Biochemist: The target is the phage replisome organiser N-terminal domain-containing protein from Eubacteriales.

Target sequence: MADLQWLKLSTNFFDNNKIKLLESEKDGDTIIRVWIQLLITAMKCNYQGRLSITEDKPMTADDISKIMGKSKKKIIKYLEKFEELKMIIIEDNFYKIKNWSKYQSADKLEEIRLQNCLR

Starting minibinder: DDDDDELLFLYIVVLRFKKSGDVESVRRLSDNRVRIRFSDGTELEIFARRDPKTGEAEAWIKFISQ

Structural biologist: Every structure and outcome here is computed, not measured.

Biochemist: The first trial changes the binder by Phe17Arg and Trp60His. What happens?

Structural biologist: Predicted affinity falls sharply. In the starting design, Phe17 on the first helix lies against target Arg33 and Ile36, while Trp60 on the fourth strand covers target Trp6, Lys8, Ala106, Glu110 and Leu114. The variant has no reliable placement. Making these nonpolar contacts more polar may be costly, but the changes cannot be separated.

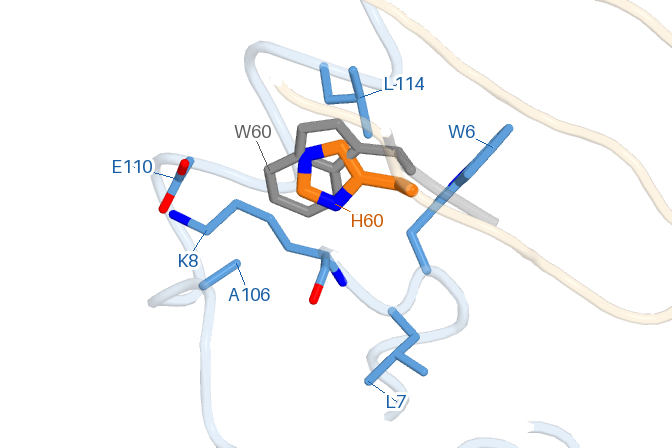
Trp60His overlaid on the earlier pose near Trp6, Lys8 and Leu114, with the old side chain gray, the new one orange and target residues blue. Each close-up shows one of several predicted models, with close polar atoms joined by dashes; the discussion ignores those that don't recur across predictions.

Biochemist: What about Thr42Tyr?

Structural biologist: It scores level with the starting design, which remains the incumbent. Thr42, on the third strand, has no consistent partner, and tyrosine only grazes target Arg33, apparently too little to matter.

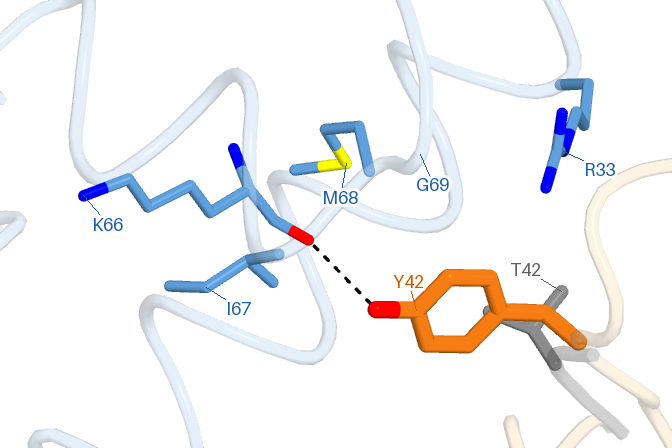
Thr42Tyr beside target Arg33, Ile67 and Met68.

Biochemist: And Asp40Asn, Ala59Ile and Ile61Tyr together?

Structural biologist: That scores below the incumbent. Asp40 sits in a loop without lasting target contact. Ala59 and Ile61, on the fourth strand, form backbone hydrogen bonds with target Leu9 and Leu7 respectively, and Ile61 also rests on Leu9. Larger side chains might crowd this strand pairing, though the variant's position is too uncertain to tell.

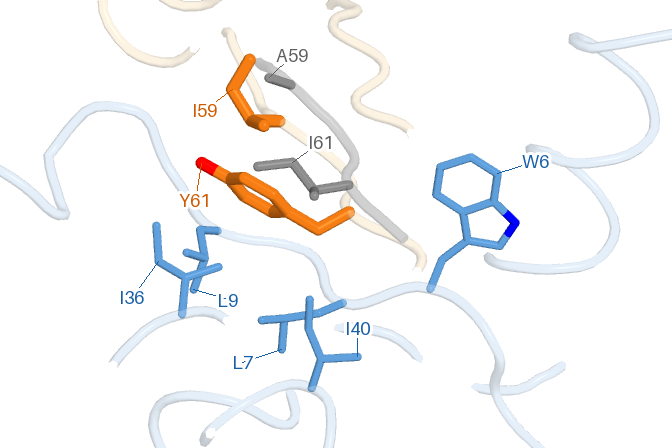
Ile61Tyr and Ala59Ile near target Leu7, Leu9 and Ile40.

Biochemist: How do Phe9Met and Arg16Phe fare?

Structural biologist: Predicted affinity falls. Both sit on the first helix, where Phe9 meets target Ser10 and Thr11, and Arg16 lies on target Phe14 while forming a salt bridge with Glu23. Phenylalanine cannot supply that charge, but without a dependable pose, neither change can be singled out.

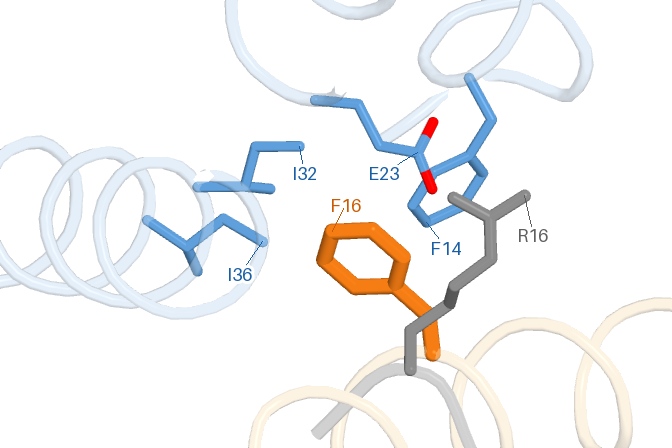
Arg16Phe near target Phe14 and Glu23.

Biochemist: What does Lys62Arg do?

Structural biologist: Predicted affinity rises, making this the incumbent. On the fourth strand, lysine touches target Gln5 and Trp6, whereas arginine touches only Trp6. Its flat, charged end may suit the indole ring, though the contacts alone don't explain the gain.

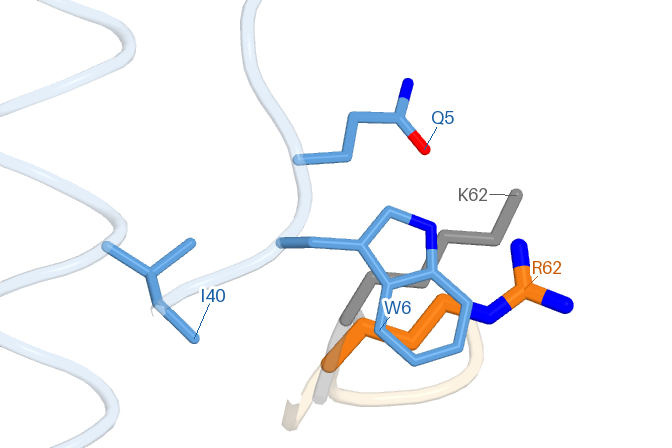
Lys62Arg beside target Gln5 and Trp6.

Biochemist: With Arg62 in place, what about Asp22Asn?

Structural biologist: Predicted affinity holds steady, so Asp22 stays. This loop residue forms a salt bridge with target Arg33 but also sits near the like-charged Asp29. Asparagine gives up both and just brushes target Thr30, so attraction and repulsion may cancel. Contacts shift elsewhere too, including a new salt bridge from binder Lys53 to target Asp107.

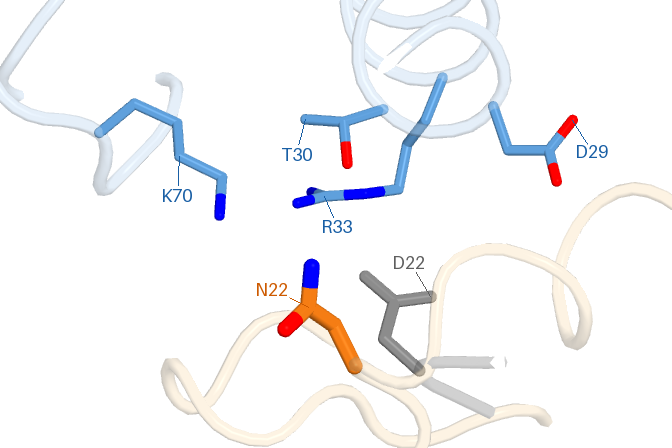
Asp22Asn among target Asp29, Thr30 and Arg33.

Biochemist: And Arg16Trp on its own?

Structural biologist: It scores below the incumbent. Tryptophan keeps the contact with target Phe14 and adds Ile32, but forfeits the salt bridge to Glu23. Binder Glu58 also loses its bridge to target Lys8. Extra nonpolar contact seems a poor exchange for the positive charge here.

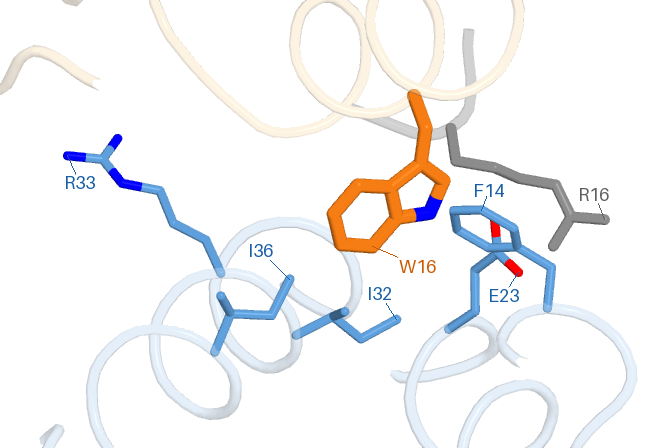
Arg16Trp near target Phe14, Glu23 and Ile32.

Biochemist: What comes of Phe17Leu, Leu44Trp and Trp60Phe?

Structural biologist: Predicted affinity rises sharply, and the trio is carried forward. Leu44, on the third strand, has no regular partner, but Trp44 spreads across Arg33, Ile36, Gln37 and Ile40 of a target helix. Leu17 only skims Arg33 and Ile36, where phenylalanine rested. Phe60 keeps target Trp6 and Lys8, exchanging Ala106, Glu110 and Leu114 for Ser105.

The binder also shifts, bringing its Ile12 onto target Phe14, gaining a hydrogen bond from its Arg62 to the target's Asp3 backbone, and leaving target Leu118. Trp44 plausibly fills space that the smaller Leu17 frees, but this trial cannot divide the credit.

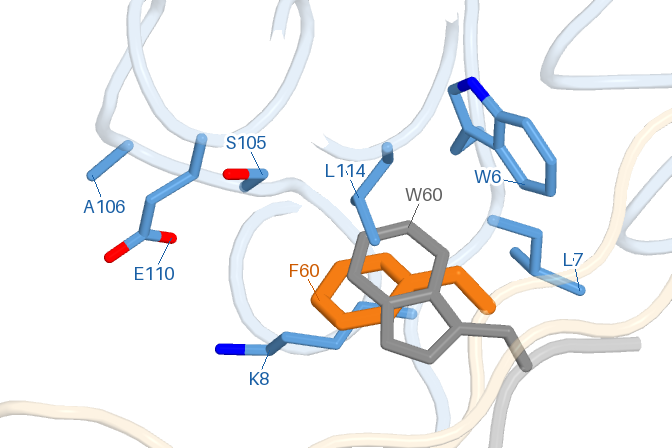
Trp60Phe near target Trp6, Lys8 and Ser105.

Biochemist: On that background, how is Phe47Tyr?

Structural biologist: It ties with the incumbent, and Phe47 remains. Either ring on this third-strand site meets target Trp6. Tyrosine also reaches Leu114, while contacts elsewhere slip, including Arg62's bond to target Asp3. The hydroxyl seems merely tolerated.

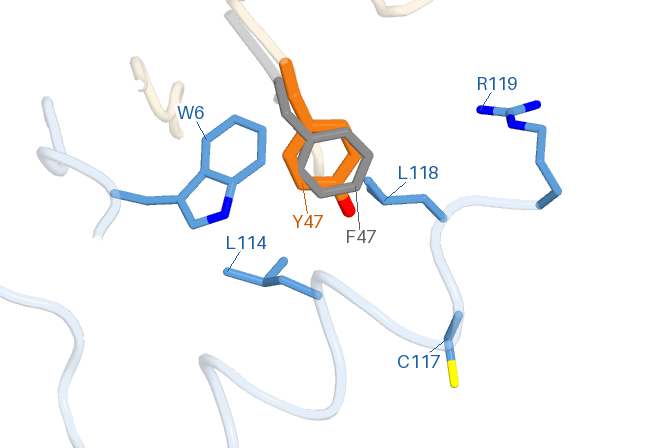
Phe47Tyr beside target Trp6 and Leu114.

Biochemist: What about Glu58Ile?

Structural biologist: Predicted affinity falls. On the fourth strand, isoleucine keeps glutamate's contact with target Lys8 and adds Ser10. Binder Asp51 gains a salt bridge to Lys8, and binder Ala57 a backbone bond to target Thr11, while Arg62's bond to Asp3 goes. These contacts don't readily explain the drop, though an acid may suit the neighbouring lysine better.

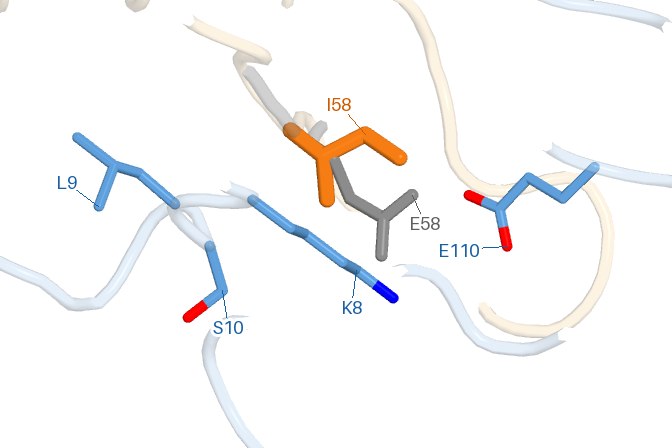
Glu58Ile near target Lys8 and Ser10.

Biochemist: And Leu17Asn with Phe38Arg and Phe63Lys?

Structural biologist: That scores far below the incumbent. Leu17 lightly meets target Arg33 and Ile36, Phe38 on the second strand leans on Arg33, and Phe63 on the fourth lies against target Lys44. No trustworthy pose emerges for the variant. It strips away nonpolar surface and puts positive charges where they would face positive target residues, and either could hurt.

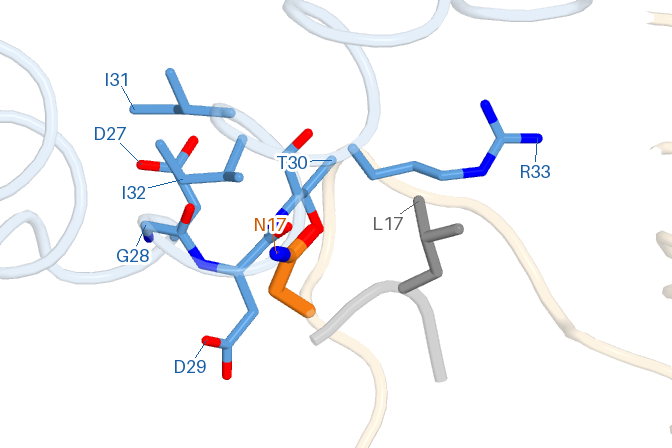
Leu17Asn overlaid on the earlier pose near target Asp29, Ile32 and Arg33.

Biochemist: How does Asp22Tyr do?

Structural biologist: Predicted affinity drops steeply. In the incumbent, Asp22 forms salt bridges with target Arg33 and Lys70. Tyrosine touches both without balancing their charge, and binder Trp44 loses contact with Arg33. Since asparagine was harmless in the earlier pose, the cost may reflect the ring's bulk, or a greater need for the acid now that Lys70 is involved.

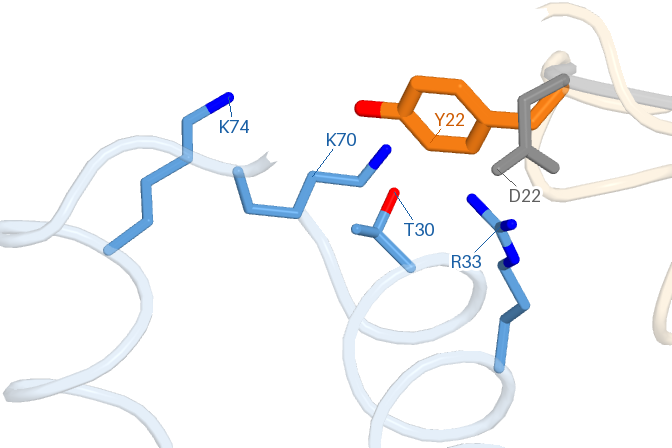
Tyrosine and aspartate compared for Asp22Tyr, beside target Arg33 and Lys70.

Biochemist: What about Lys19Asn with Phe60Trp?

Structural biologist: The pair scores far below the incumbent. On the first helix, Asn19 still touches target Asp29 but loses lysine's salt bridge. Trp60 keeps target Trp6, Lys8 and Ser105 and regains Glu110 and Leu114, so broader contact does not rescue the design. The lost charge pair, the larger ring or both could be responsible.

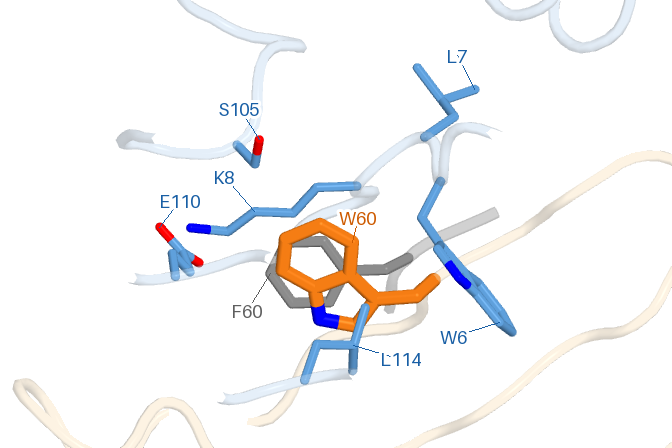
Phe60Trp near target Trp6, Lys8, Glu110 and Leu114.

Biochemist: And Leu17Tyr with Ala59Thr?

Structural biologist: Predicted affinity falls a long way. Leu17 sits at the edge of target Arg33 and Ile36, and Ala59 pairs with the backbone of target Leu9. Tyrosine might compete with Trp44 for room, or branched threonine might disturb the pairing. Both are guesses, as the variant cannot be placed with confidence.

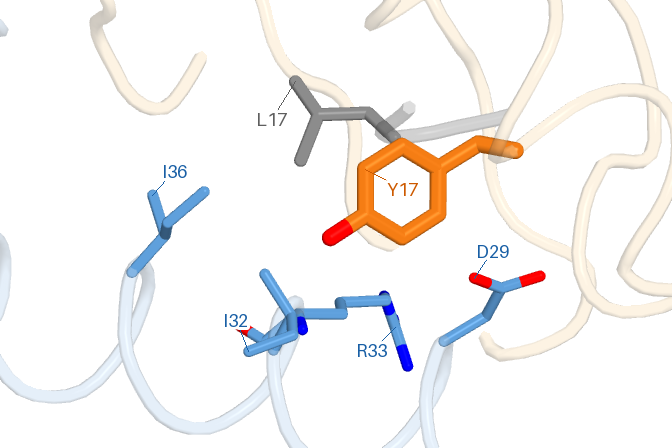
Leu17Tyr near target Ile32, Arg33 and Ile36.

Biochemist: What does Phe47Trp give?

Structural biologist: It scores about even with the incumbent, so Phe47 is kept. The larger ring still meets just target Trp6, while the bridge from binder Lys19 to target Asp29 and Arg62's bond to Asp3 lapse. This site seems indifferent among the aromatic rings tried.

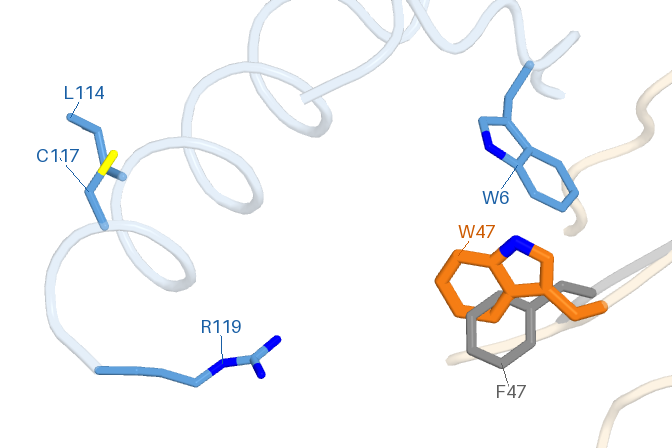
Phe47Trp beside target Trp6 and Leu114.

Biochemist: How about Arg16Lys with Asp22Glu?

Structural biologist: Predicted affinity rises, and this becomes the incumbent. Lys16 keeps target Phe14 and the salt bridge to Glu23, though it no longer lies against that glutamate. Glu22 retains the bridges to target Arg33 and Lys70, and Arg62's bond to the Asp3 backbone goes. Altered reach may improve the charge pairs, but the contacts reveal neither a clear cause nor which change matters.

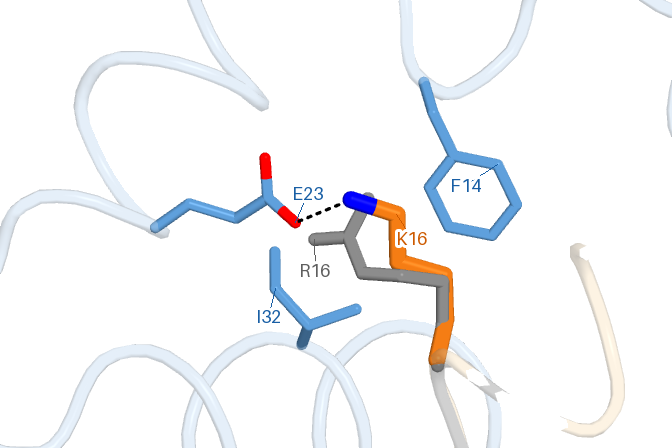
Arg16Lys near target Phe14 and Glu23.

Biochemist: Which design is best overall?

Structural biologist: That last one, carrying Arg16Lys, Phe17Leu, Asp22Glu, Leu44Trp, Trp60Phe and Lys62Arg. It scores far above the start, with a confidently predicted interface.

Final sequence: DDDDDELLFLYIVVLKLKKSGEVESVRRLSDNRVRIRFSDGTEWEIFARRDPKTGEAEAFIRFISQ

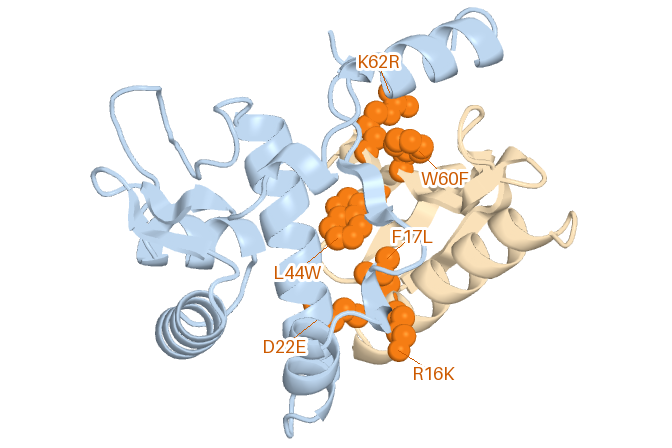
The final complex, with the target pale blue, the binder pale orange and side chains that differ from the start as orange spheres.

Biochemist: So what does this target want from a binder?

Structural biologist: The predictions favor an edge strand that pairs with target Leu7 and Leu9 through binder Ile61 and Ala59. Around target Trp6, they favor Phe60, Arg62 and an aromatic ring at 47. The target helix running from Arg33 to Lys44 takes large nonpolar side chains, namely binder Trp44, Phe38 and Phe63, with the smaller Leu17 alongside. Binder Phe9 and Ile12 cover target Phe14. The support for Trp44, Leu17 and Phe60 comes from their joint introduction.

Complementary charges complete the modelled interface: binder Lys16 faces target Glu23, Lys19 faces Asp29, Glu22 faces Arg33 and Lys70, and Arg62 faces Asp3.

The predictions argue against aromatic rings at binder positions 16 and 22, and against isoleucine in place of Glu58. Less certainly, since these changes come in combinations, they discourage polar residues at 17, positive charges at 38 and 63, and added bulk at 59 and 61. Extra contact alone is no guide to a better predicted affinity, especially when it costs a salt bridge.